# Side-chain replacements in an antibody Fv against a Collinsella SCP-2 family protein

Target, an SCP-2 sterol transfer family protein from Collinsella (possibly one domain of it): MRELFDARAVLFQSEDEGESLCIECAATREGGLAVLQESDGPLTLWCFEESPHRIETEVAPEDMGALLVHFRADNAGMLPAMLRMRFTGHESGQRIRRMLRGLQVPYRVYENAPVR

Starting Fv: VH: EVKLLESGPGLVAPSESLSITCTISGFELTNYAVSWIRQPPGKGLEWLGVIKPKGTTYFNSLFKSRLSITRDNSKSQVFLEMDSLQTDDTAMYYCAKDYVLSPMSYWGQGTSVTVSS VL: EIVMTQSPKFMSTSIGDRVNITCKATQNITNYLTWYQQKPGQSPQALIFLRKIRNTGVPARFTGSGSGTDFTLTINNVKSEDLADYFCLQLYDDVATFGSGTKLEIK

Backbone model:
Amino acid sequence: MRELFDARAVLFQSEDEGESLCIECAATREGGLAVLQESDGPLTLWCFEESPHRIETEVAPEDMGALLVHFRADNAGMLPAMLRMRFTGHESGQRIRRMLRGLQVPYRVYENAPVR
Amino acid sequence: EVKLLESGPGLVAPSESLSITCTISGFELTNYAVSWIRQPPGKGLEWLGVIKPKGTTYFNSLFKSRLSITRDNSKSQVFLEMDSLQTDDTAMYYCAKDYVLSPMSYWGQGTSVTVSS
Amino acid sequence: EIVMTQSPKFMSTSIGDRVNITCKATQNITNYLTWYQQKPGQSPQALIFLRKIRNTGVPARFTGSGSGTDFTLTINNVKSEDLADYFCLQLYDDVATFGSGTKLEIK
């Protein structure tokens, strides 16, 4: 049976009494890749002095070539499911960035707290 | 991979000051909390203090009057200074970095400090 | 000040056994307890955080439980590589405290 490709995937999710973490990845509309990590709680505040806290890793569409070749993917939309198979745990965002550096794939990191 | 490396003097005379540098590599985020911990020979772990990303510090009350922790984010370095050392301050000194959900999840190899004449 | 008391201080066990190491806090720390393993000659490594979430790469035979003031690290099917000192850590407020430690030896 053929599975539908999902343009987004959850890599890690945890929620336990006031502390939450969610890491997901998605193909962007322009054909790039985004990995979003959001956390909220006392440990987040202790670590970052901001809670909730957001980290976003982006690969621009023009920089996707080596990544697509590495995964033998026809397009960015296939990557979230493939990444979910290889990257699990609360360190998934960091591990993906390590892979991107090893493949010499440029990426940008945005580290922002949501305003509230 | 994330690596932390402590660099210190090794030997310190009684009543003098200790300075240790923690250098962090392999981690591209600029904002993280770093703790200092020590372990006297054959004994347990003693948490000394933390510096938060924006520079706020908290210290173990037993050491508070003798400690200073500062950071230089442009060099990925954190500094521990401790005054008025005595022989019972002889220990392995560690820096440790937080990661999301996990306090002190990355540790350096430690640097040995001996306080002796 | 929150004091963390571990027991036992010392334990000798056999490969295949189940081991329980306990940590007690002098006040309620809800779920903010982390377990560390320190093998001989090495720096500590995080095993379990938020009392029960395993760190990346930690085998499923390590489990954590408890809440409030009483916490337990359980090692099922002990293996020779589990020879280490074990420490709990509380981080309920802005000041962390390590437990006194438990030395685990394998017969």

The target site comprised helical residues within P42–F48 and E91–R101, bordered by H90 and the acidic D16, E17, E19, E49 and E50. Numbering is sequential along each chain. All structures and effects came from computation, and none was measured experimentally. Each trial modified the baseline, the best design up to that point.

## CDR-H3 and its surroundings

Trial 1 combined heavy-chain D98H, V100A and S102A. The original residues had, respectively, packed against target C47, rested on L21 and F48, and hydrogen-bonded to H90. All told, the variant was predicted to bind more weakly. The histidine lay against target W46, the alanine at 100 retained only F48, and the hydrogen bond to H90 disappeared. Heavy-chain E28 also lost its salt bridges to target R97 and R101, so the cost may have been distributed.

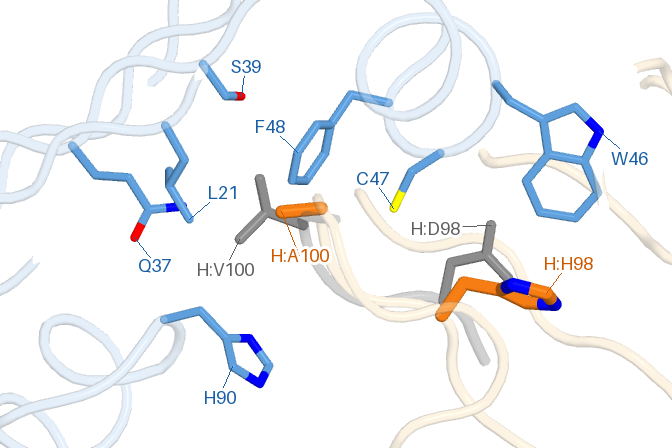
Heavy-chain V100A and D98H near target L21, W46, C47 and F48, with old side chains gray, new ones orange and target residues blue. These views use one predicted model apiece and draw its polar contacts as dashes; only those that persist from model to model count as bonds in the text.

Trial 2 introduced heavy-chain K52N and V100Q with light-chain L91I. The lysine had contacted target W46 and E49, the valine L21 and F48, and the leucine L43 and W46. These replacements greatly weakened predicted binding. No reliable pose emerged, leaving the cause unresolved, although a polar glutamine may have suited the valine's hydrophobic surroundings poorly.

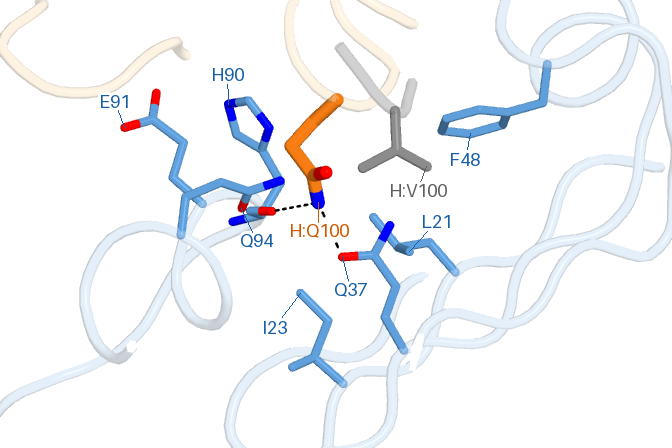
Heavy-chain V100Q near target L21, F48 and H90.

Trial 3 tested heavy-chain S102R alone, replacing the serine bonded to target H90. The variant was predicted to outperform the starting design and became the baseline. The arginine only grazed target L43 and H90, but the pose shifted, and heavy-chain Y32 and Y58 gained hydrogen bonds to target Q94 and E49, respectively. The benefit probably came from this repositioning.

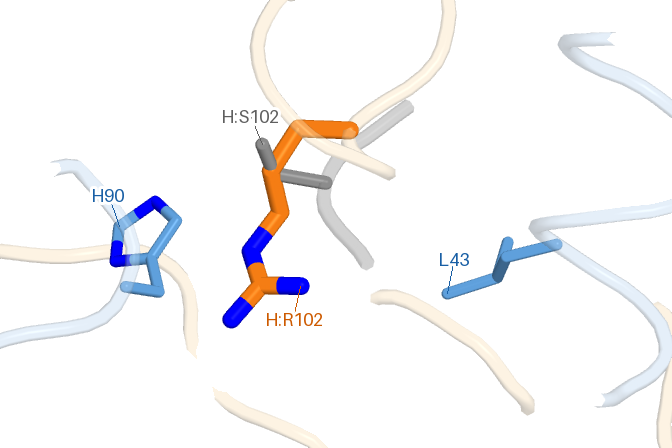
Heavy-chain S102R beside target L43 and H90.

Trial 4 combined heavy-chain T56A and L101V with light-chain L91F. The threonine had hydrogen-bonded to target E49, the heavy-chain leucine had nestled among L21, S39, L43, T44 and F48, and the light-chain leucine had touched W46. The combination was neutral for predicted binding, and the baseline stood. The alanine could not hydrogen-bond and the shorter valine lost target L21, while the phenylalanine added P42 and L43. Gains and losses may have cancelled.

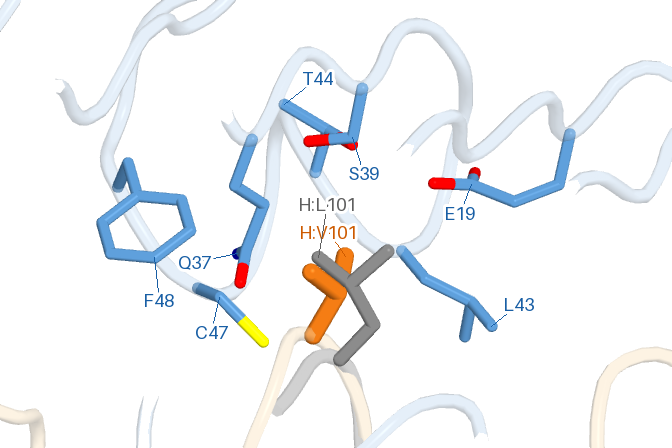
Heavy-chain L101V among target S39, L43, T44 and F48.

Trial 5 made heavy-chain D98W, where the aspartate had only brushed target W46 and C47. Overall, the variant bound more weakly in the model. The tryptophan packed against both residues, but heavy-chain Y58 lost its bond to target E49, and heavy-chain V100 left target H90 and Q94. The bulky ring may have displaced more useful contacts.

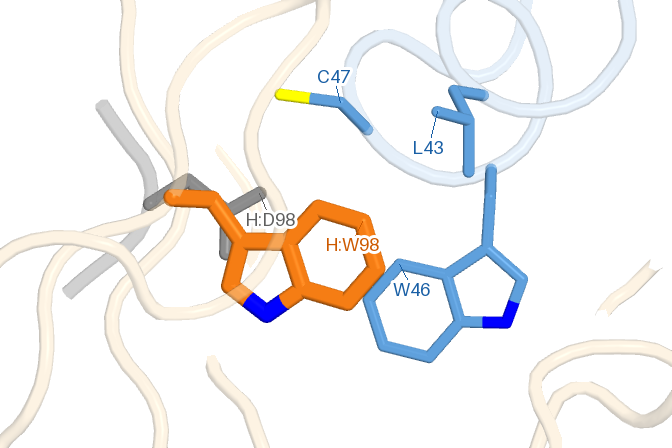
Heavy-chain D98W beside target L43, W46 and C47.

Trial 6 joined heavy-chain Y99R and R102Y with light-chain R51K. Previously, the tyrosine lay against target E91 and Q94, the heavy-chain arginine skimmed L43 and H90, and the light-chain arginine paired with E17. Predicted binding weakened sharply. Yet the new arginine formed a salt bridge with target E91, the new tyrosine packed against H90, and the lysine kept the E17 pairing. These contacts did not explain the decline, though removing the arginine adopted in trial 3 may have contributed.

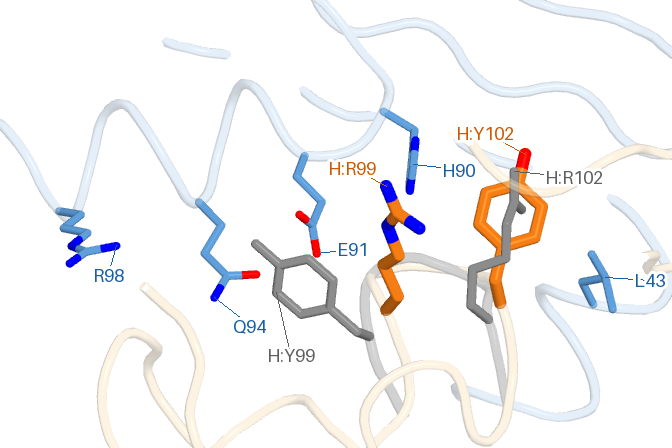
Heavy-chain Y99R and R102Y near target H90, E91 and Q94.

## The target helices and acidic loops

Trial 7 made heavy-chain P53V, at a proline in marginal contact with target C47 and F48. Its computed performance matched the baseline, which was retained. The valine packed against target F48, perhaps offsetting hydrogen bonds lost elsewhere to Q94, E49 and E111.

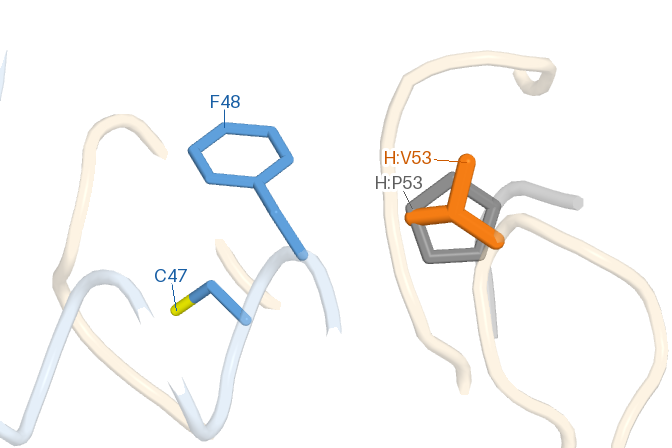
Heavy-chain P53V beside target C47 and F48.

Trial 8 combined heavy-chain E28V and P103L with light-chain L50I. The glutamate had formed salt bridges with target R97 and R101, the proline had rested on L43, W46 and C47, and the leucine on E17, P42 and L43. The set was highly unfavorable for predicted binding. In a shifted pose, the valine made no stable contact, the new leucine lay against target H90, and the isoleucine scarcely reached D16 and L43. Lost charge pairing, lost proline rigidity and poorer packing were all plausible causes.

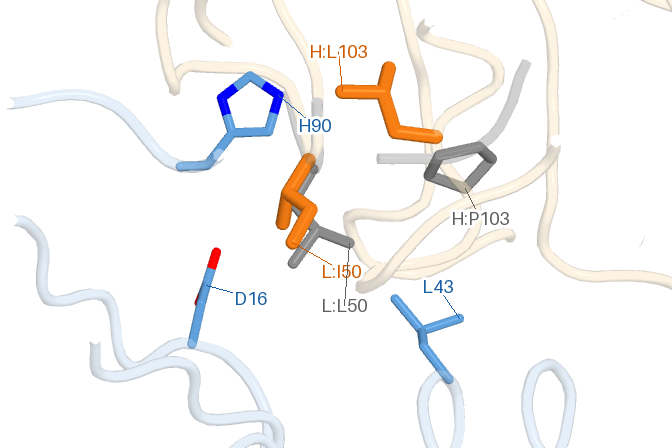
Light-chain L50I and heavy-chain P103L near target D16, L43 and H90, with the old binder superposed on the new pose.

Trial 9 tested heavy-chain Y99D, removing the ring that lay against target E91 and Q94. On balance, the variant was predicted to bind no differently and was not adopted. The aspartate hydrogen-bonded to target H90, suggesting that a polar contact could substitute for aromatic packing here.

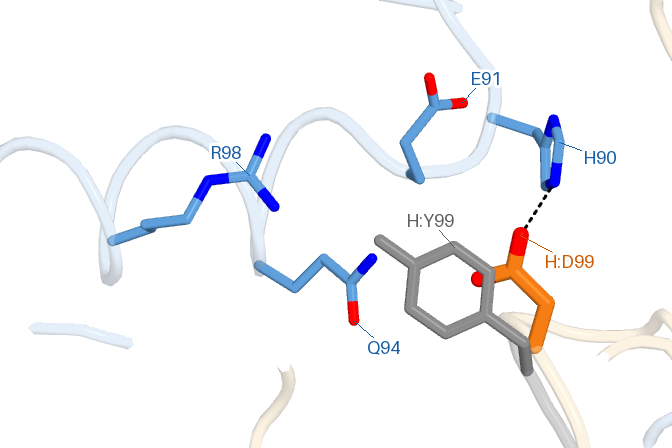
Heavy-chain Y99D near target H90, E91 and Q94.

Trial 10 made heavy-chain K52R, replacing a lysine that hydrogen-bonded to the target W46 backbone and lay against E49. This weakened predicted binding. The arginine kept those contacts and added packing with target W46, but heavy-chain Y58 lost its bond to target E49. The larger charged group may have crowded that interaction.

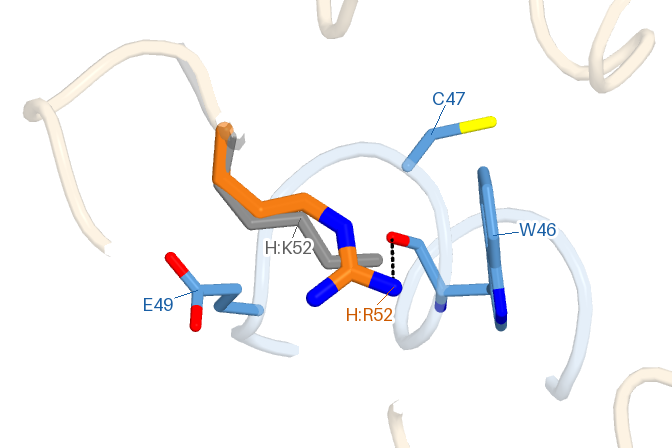
Heavy-chain K52R beside target W46, C47 and E49.

Trial 11 made light-chain K52R, at a lysine resting against target E17. The variant was computed to perform on par with the baseline and was set aside. The arginine formed salt bridges with target D16 and E17, whose benefit may have been offset by the cost of displacing water from these charges.

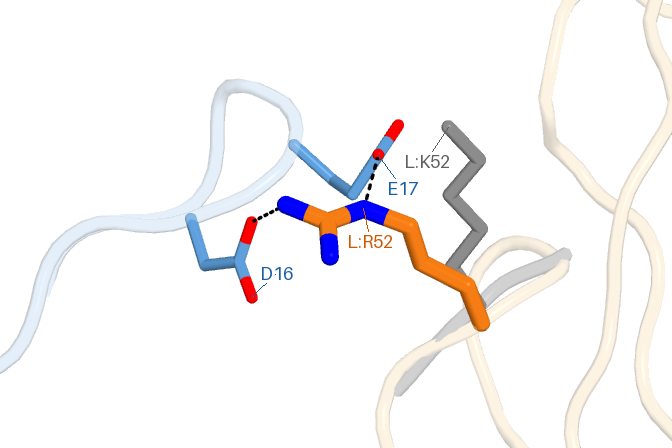
Light-chain K52R beside target D16 and E17.

## CDR-H1, CDR-H3 and neighbouring loops

Trial 12 tested heavy-chain Y32M, removing a hydrogen bond to target Q94. The replacement was neutral for predicted binding and was not kept. The methionine found no lasting contact, suggesting that the tyrosine's bond contributed little.

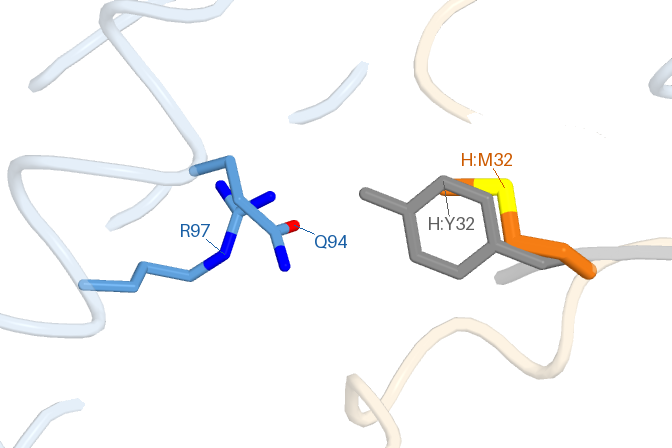
Heavy-chain Y32M near target Q94 and R97.

Trial 13 combined heavy-chain K54R and V100A with light-chain Y32L. The lysine had only grazed target E50 and E111, the valine had contacted H90, E91 and Q94, and the tyrosine had covered P42. Altogether, the variant was predicted to bind more strongly and became the baseline. The arginine formed a salt bridge with target E50, the alanine retained H90 and E91, and the leucine retained P42. Heavy-chain Y32 switched its hydrogen bond to target R97. The salt bridge plausibly helped, but no replacement was isolated, and V100A had also appeared in the less favorable trial 1.

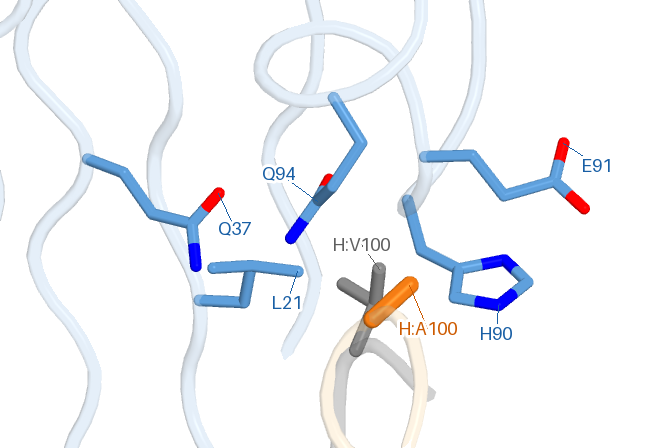
Heavy-chain V100A near target H90, E91 and Q94.

Trial 14 made heavy-chain S105A, at a serine without persistent target contact. It had no appreciable effect on predicted binding, and the baseline remained. The alanine likewise stayed clear of the target, consistent with a position outside the interface.

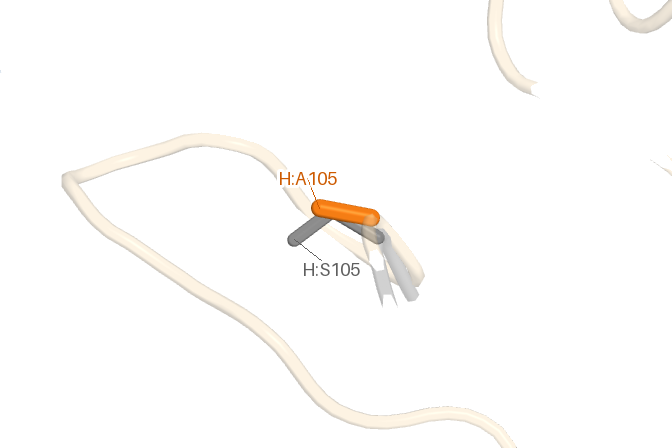
Heavy-chain S105A, with no target residue close enough to be drawn.

Trial 15 introduced heavy-chain K52S, D98K and R102I. The original residues had contacted target W46 and E49, C47, and H90, respectively. The variant performed far worse than the baseline in the model. The serine hydrogen-bonded to target E49 in place of the W46 backbone, the lysine reached C47 and F48, and the isoleucine stayed against H90. The pose shifted and heavy-chain T56 lost target E49, suggesting a disrupted fit that could not be assigned to one replacement.

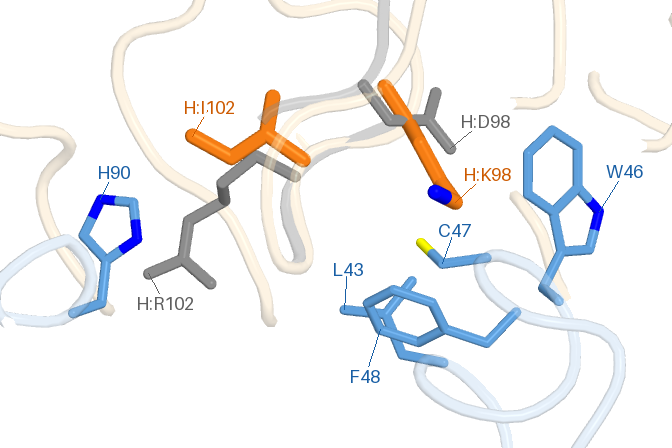
Heavy-chain D98K and R102I near target C47, F48 and H90.

Trial 16 combined heavy-chain Y99S and R102S with light-chain L50Q. The tyrosine had packed against target E91 and Q94 and hydrogen-bonded to R98, the arginine had lain against H90, and the leucine against E17 and L43. The set was unfavorable for predicted binding. The serine at 99 hydrogen-bonded to target E91 and Q94, the serine at 102 hardly reached H90, and the glutamine contacted E19 and L43. Heavy-chain Y58 again lost target E49, possibly because reverting position 102 undid part of the earlier gain.

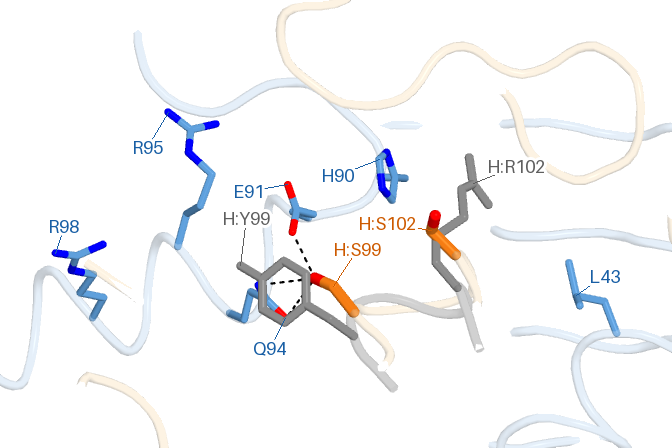
Heavy-chain Y99S and R102S near target H90, E91, Q94 and R98.

## The complete interface

The best design, from trial 13, carried heavy-chain K54R, V100A and S102R with light-chain Y32L. It was predicted to bind far more strongly than the starting Fv, with a confidently modelled interface.

Final Fv: VH: EVKLLESGPGLVAPSESLSITCTISGFELTNYAVSWIRQPPGKGLEWLGVIKPRGTTYFNSLFKSRLSITRDNSKSQVFLEMDSLQTDDTAMYYCAKDYALRPMSYWGQGTSVTVSS VL: EIVMTQSPKFMSTSIGDRVNITCKATQNITNLLTWYQQKPGQSPQALIFLRKIRNTGVPARFTGSGSGTDFTLTINNVKSEDLADYFCLQLYDDVATFGSGTKLEIK

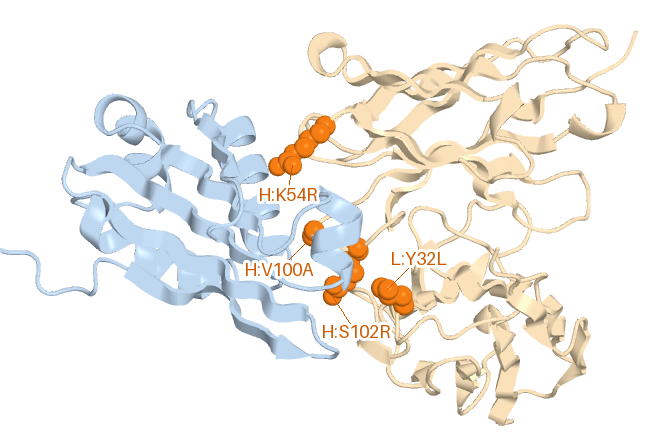
The final complex, with the target pale blue, the binder pale orange and side chains differing from the start as orange spheres.

The predictions favored nonpolar packing over target L21 and P42–F48, supplied by heavy-chain L101, P103 and M104 and light-chain L32, L50 and L91. At the acidic edges, they favored basic and hydroxyl-bearing side chains: heavy-chain K52, T56 and Y58 at target E49, heavy-chain R54 at target E50, and light-chain R51 and K52 at target E17. Near target H90, arginine was preferred at heavy-chain 102, while alanine sufficed at heavy-chain 100 and either tyrosine or aspartate served at heavy-chain 99.

The predictions argued against tryptophan at heavy-chain 98 and arginine at heavy-chain 52. Every variant that replaced heavy-chain D98, K52 or R102, or lost the bond from heavy-chain Y58 to target E49, fared worse, although most carried several replacements. Added contacts alone did not ensure better predicted binding, particularly when neighbouring interactions were lost.